Student: The target is a bacterial ribosomal protein L7/L12 C-terminal domain-containing protein.

Target sequence: MVEKKIVDPKHYGLPPRTVLIKMGQKKFIIVIKRKSRIIMKDALMILKKAEIIKTKISGASVELEITAPICSKSIKFLKENGIKILKEIQD

Starting nanobody sequence: EVQLVESGGGLVQPGGSLRLSCAASGFDFEYYVMYWVRQAPGKGLEWVATIFPDQIDTYYVDSVKGRFTISRDNAKKSLYLQMNSLRAEDTAVYYCARRVGPPHHHPYDDNYFHYRGQGTLVTVSS

Computed backbone of the complex, before any changes:
Amino acid sequence: MVEKKIVDPKHYGLPPRTVLIKMGQKKFIIVIKRKSRIIMKDALMILKKAEIIKTKISGASVELEITAPICSKSIKFLKENGIKILKEIQD
Amino acid sequence: EVQLVESGGGLVQPGGSLRLSCAASGFDFEYYVMYWVRQAPGKGLEWVATIFPDQIDTYYVDSVKGRFTISRDNAKKSLYLQMNSLRAEDTAVYYCARRVGPPHHHPYDDNYFHYRGQGTLVTVSS
């Protein structure tokens, strides 16, 4: 079983309020806990965070865990740019 | 089919400039993060620069900061790299690249610049 742990996002060049989980050496999960719908503005910001991680760690994968609904355009955008969404939340 | 075609390479003296272009087709270019990557003779691929779909947010490898500028024109489905103050160590084949979408046969850790063109050779030499 791969250990999950919450890590300091600043070590990866991310803003300090980012909730970041590391699984093994190269798998990361960005966690967003909020009630408001995730829209394209948010999806762009998520992708920027993922890109920062991938730039620092060659071969890193970044996935997204959310608690809010996400619009279909944002789902497509994130998936097409290589971000797997672990729990697509229905409201 | 995804196609990326690079152009603008050539022979240039140290301190010179070149502007690379990339024409994209076969995908919704305006929704993708785009990259320039390069491969020096006998070396692996090196990431050079990133530009986001907003056409504003950019990132660079430290060795090119202040010398190279990535830009894009979403309406023309084109990507550019302005290279100034060129050095011998910039000699490489330069590729316009896009990351793979949802995983297929290529692991993220190994070949996440799956879609790239044939490249354009830049030689910086006296």

Tutor: Every structure and effect on binding here is a computed, presumably reasonable guess, not a measurement.

Student: Numbering sequentially along each chain, what does Tyr31 to Asn do in the binder's CDR1 loop?

Tutor: Predicted binding is about the same, so the starting design stays. Either residue hydrogen-bonds to target Asn81 through the backbone, while binder Asp54 loses its packing against target Leu44. The tyrosine side chain seems to contribute little.

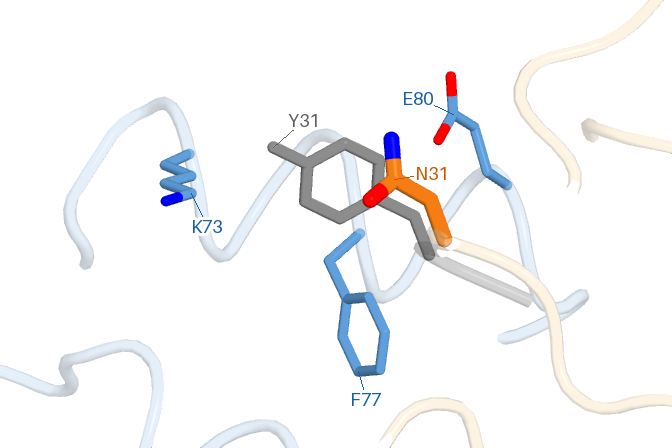
Tyr31 to Asn, with the old side chain gray, the new one orange, and target Lys73, Phe77 and Glu80 blue. Each close-up shows one of several predicted models, with close polar atoms joined by dashes; the description keeps to bonds found in a majority of the models.

Student: What about Tyr31 to Phe?

Tutor: That is predicted to improve binding, and it becomes the best design so far. The backbone bond remains, and the ring now rests against target Lys76, Phe77 and Glu80. Without its hydroxyl, it probably fits better against their nonpolar portions. Elsewhere, binder Thr50 gains a hydrogen bond to target Glu51, and binder Asp54 again leaves target Leu44.

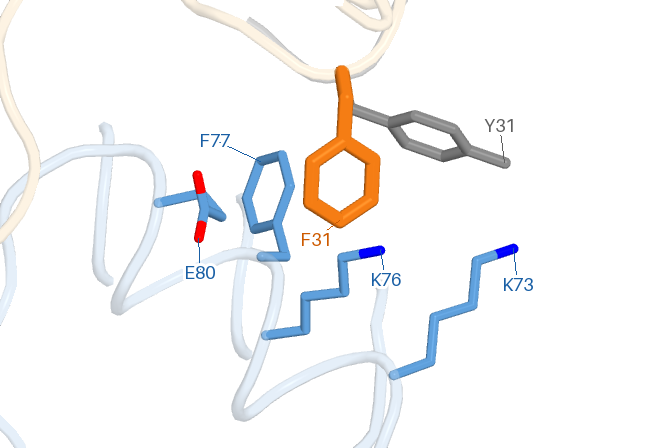
Tyr31 to Phe, with target Lys73, Lys76, Phe77 and Glu80.

Student: And the same substitution next door, Tyr32 to Phe?

Tutor: The calculation disfavors it. The ring still lies against target Glu80 but no longer hydrogen-bonds to it, and binder Thr50 loses its bond to target Glu51. This hydroxyl appears useful because it has a carboxylate partner.

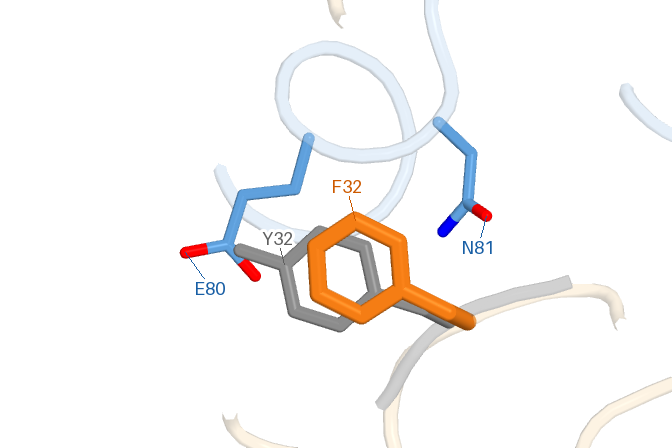
Tyr32 to Phe, with target Glu80 and Asn81.

Student: How does Tyr35 to Ile fare, also in CDR1?

Tutor: It is predicted to impair binding severely. Tyr35 touches target Glu51 and hydrogen-bonds to it, whereas the variant cannot be placed reliably on the target. Isoleucine, shorter and lacking a hydroxyl, presumably cannot replace those interactions.

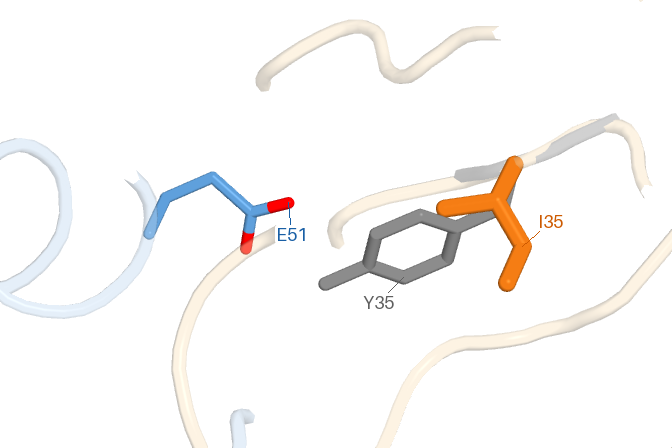
Tyr35 to Ile, overlaid on the earlier design's pose, with target Glu51.

Student: What happens with Val33 to Gln in that loop?

Tutor: It is strongly disfavored by the calculation. Val33 sits against target Leu47 and makes a backbone hydrogen bond to target Asn81. With glutamine, no trustworthy arrangement emerges, perhaps because a polar amide suits that hydrophobic spot poorly.

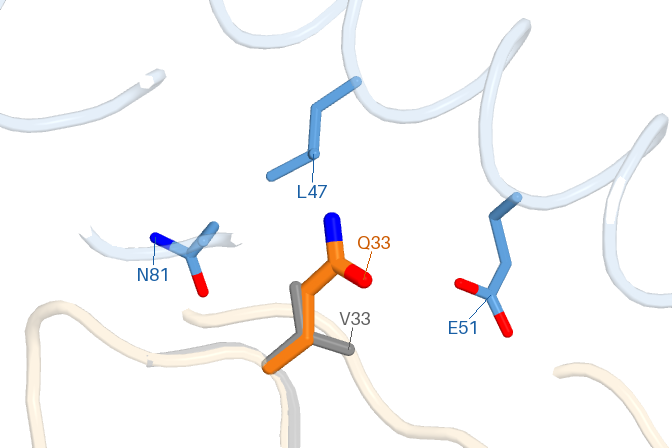
Val33 to Gln, overlaid on the earlier design's pose, with target Leu47, Glu51 and Asn81.

Student: And Val33 to Leu?

Tutor: Predicted binding hardly changes, so valine stays. Leucine preserves the contacts with target Leu47 and Asn81, though binder Tyr35 loses its packing against target Glu51. The position seems to tolerate a little more bulk if it stays nonpolar.

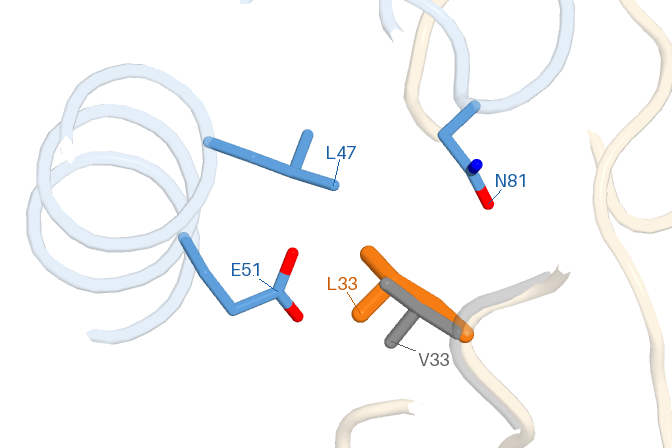
Val33 to Leu, with target Leu47, Glu51 and Asn81.

Student: What does Tyr32 to Asn do?

Tutor: It is predicted to impair binding. Asparagine hydrogen-bonds to target Glu80 without packing against it. Binder Phe31 also loses Glu80 while gaining target Lys73, and binder Asp28 forms a salt bridge with target Lys76. Taken with the Phe32 variant, this suggests that both the ring and the hydroxyl of Tyr32 matter.

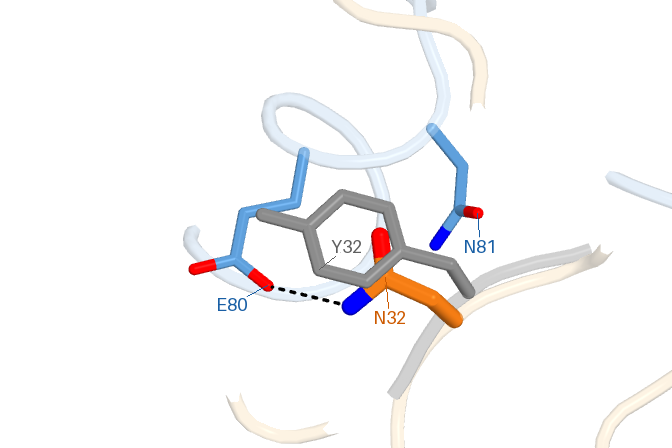
Tyr32 to Asn, with target Glu80 and Asn81.

Student: In the binder's CDR3, what about Gly101 to Pro?

Tutor: The calculation favors it, so Pro101 joins Phe31 in the best design so far. Glycine only grazes target Lys79, Glu80 and Gly82. Proline settles against Glu80, and binder Pro102 gains contact with target Ile83. The ring adds surface and may also steady the loop by restricting its backbone.

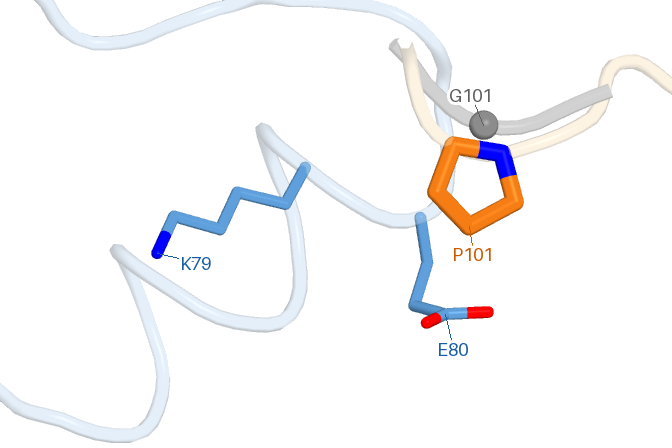
Gly101 to Pro, with target Lys79 and Glu80.

Student: And His105 to Arg, further along that loop?

Tutor: It is predicted to be roughly neutral, and histidine stays. Neither residue keeps a lasting contact with the target, which probably explains the indifference.

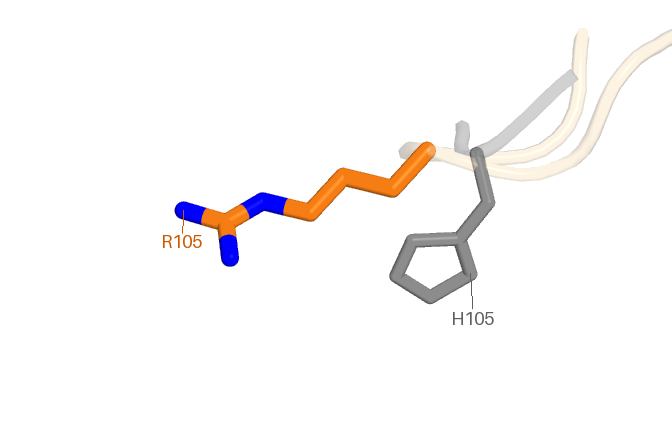
His105 to Arg, with no target residue near enough to draw.

Student: How does Arg99 to Glu fare in CDR3?

Tutor: The calculation disfavors it heavily. Arg99 forms a salt bridge with target Glu51, despite lying near the positive target Lys54. The variant has no dependable modelled position, but reversing the charge would remove that bridge and probably repel Glu51.

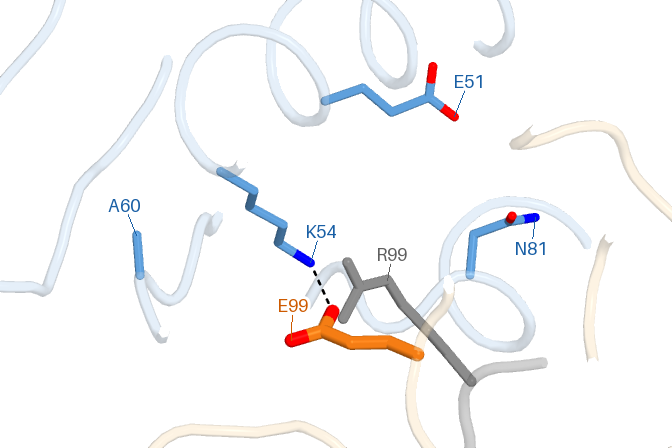
Arg99 to Glu, with target Glu51, Lys54, Ala60 and Asn81.

Student: What about its neighbor, Arg98 to Tyr?

Tutor: That is predicted to impair binding greatly. Arginine's salt bridge with target Glu80 disappears, and tyrosine finds no stable partner. Binder Phe31, Phe52 and Pro102 lose contact with target Glu80, Leu44 and Lys79, respectively. New contacts from binder Phe31 to target Lys73 and binder Pro53 to target Phe77 apparently cannot compensate.

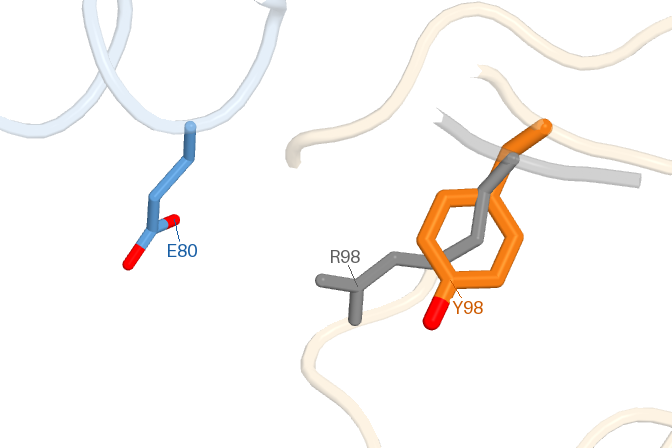
Arg98 to Tyr, with target Glu80.

Student: Back in CDR1, what does Phe31 to Ala do?

Tutor: It is strongly disfavored by the calculation. The backbone bond to target Asn81 survives, but the packing against target Lys76, Phe77 and Glu80 is gone. Binder Phe52 also loses target Leu44, and binder Pro102 loses target Lys79 and Ile83, so the phenyl ring may help seat the other loops.

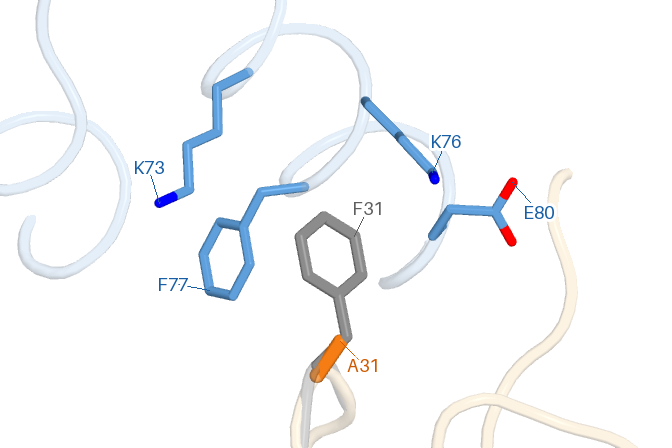
Phe31 to Ala, with target Lys73, Lys76, Phe77 and Glu80.

Student: And Pro102 to Asp in CDR3?

Tutor: This substitution is predicted to impair binding. Proline nestles against target Lys79, Gly82, Ile83 and Lys84, while aspartate holds no consistent contact. Despite the lysines, this patch seems to reward close fit over negative charge.

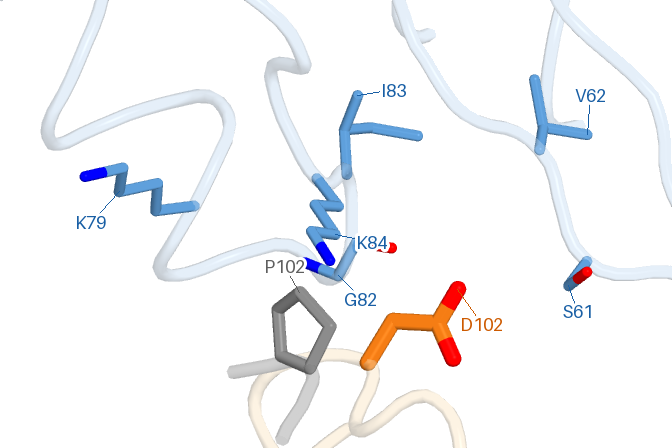
Pro102 to Asp, with target Ser61, Val62, Lys79, Gly82, Ile83 and Lys84.

Student: What happens with Val100 to Tyr, in the same loop?

Tutor: The calculation disfavors it. Valine merely brushes target Lys79, Glu80 and Gly82, and tyrosine makes no persistent contact. Binder Pro53 gains target Phe77, but binder Pro102 loses target Lys79 and Lys84, suggesting that the extra bulk disturbs CDR3.

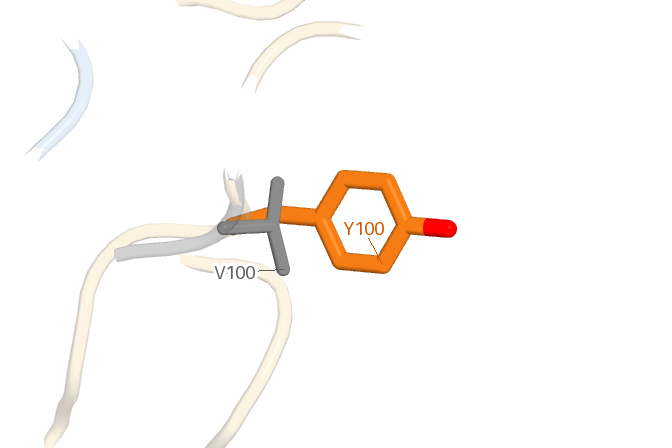
Val100 to Tyr, with no target residue near enough to draw.

Student: In the binder's CDR2, what about Asp57 to Thr?

Tutor: It is predicted to improve binding and is carried into the best design so far. The salt bridge with target Lys48 becomes a hydrogen bond, with packing retained. Binder Pro53 gains target Phe77, while binder Asn111 loses target Gly59. Since binder Asp54 also pairs with Lys48, the charge at 57 may be dispensable, though the contacts do not clearly explain the gain.

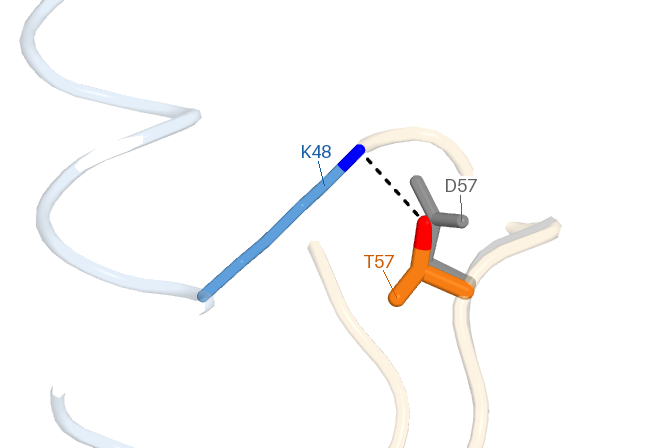
Asp57 to Thr, with target Lys48.

Student: And Arg99 to Asp in CDR3?

Tutor: That is predicted to impair binding sharply. Arginine bridges to target Glu51 and now also leans against target Lys54, whereas aspartate yields no convincing complex. As with glutamate, repulsion from Glu51 is a plausible cause.

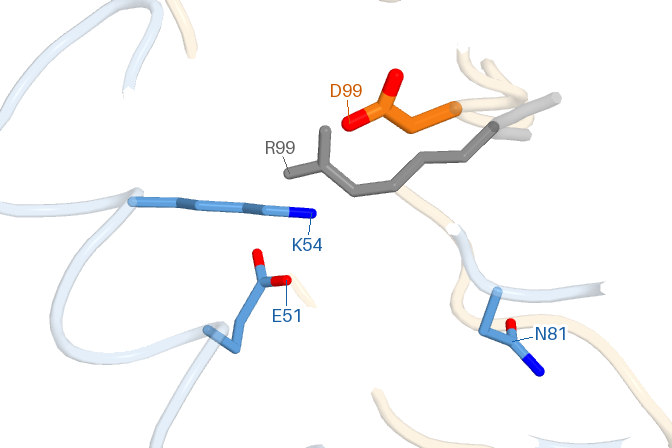
Arg99 to Asp, with target Glu51, Lys54 and Asn81.

Student: Which design is best overall?

Tutor: The one combining Tyr31 to Phe, Gly101 to Pro and Asp57 to Thr. The calculation strongly favors it over the start, with moderate confidence in its interface.

Final sequence: EVQLVESGGGLVQPGGSLRLSCAASGFDFEFYVMYWVRQAPGKGLEWVATIFPDQITTYYVDSVKGRFTISRDNAKKSLYLQMNSLRAEDTAVYYCARRVPPPHHHPYDDNYFHYRGQGTLVTVSS

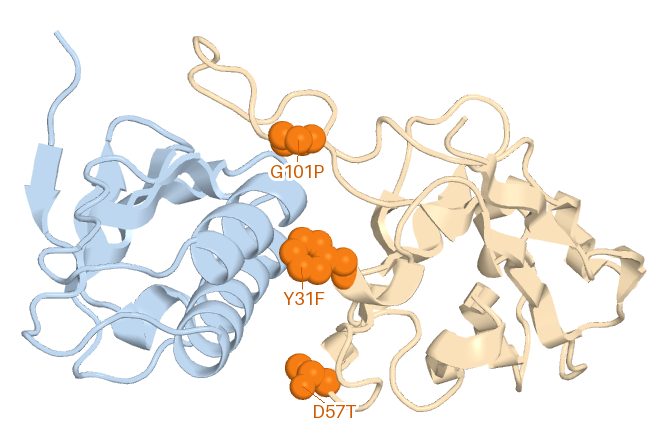
The final complex, with the target pale blue, the binder pale orange, and side chains that differ from the start as orange spheres.

Student: So what does this target want from a binder?

Tutor: The predictions favor nonpolar packing alongside well-placed partners for the target's glutamates. In CDR1, that means phenylalanine at 31 against target Lys76, Phe77 and Glu80, valine or leucine at 33 against target Leu47, and tyrosines at 32 and 35 bonding to target Glu80 and Glu51.

In CDR3, they favor prolines at 101 and 102 and arginine at 99, facing target Glu51. Arginine is also preferred to tyrosine at 98, although its salt bridge is not among the final modelled contacts. In CDR2, threonine at 57 suits target Lys48. Binder Trp47, Thr50, Phe52, Pro53, Asp54 and Tyr59 complete the interface, but no variant tests them.

The predictions argue against acidic residues at binder positions 99 and 102, glutamine at 33, a bulky ring at 100, trimming Phe31 to alanine, and giving up the tyrosine at 32 or 35.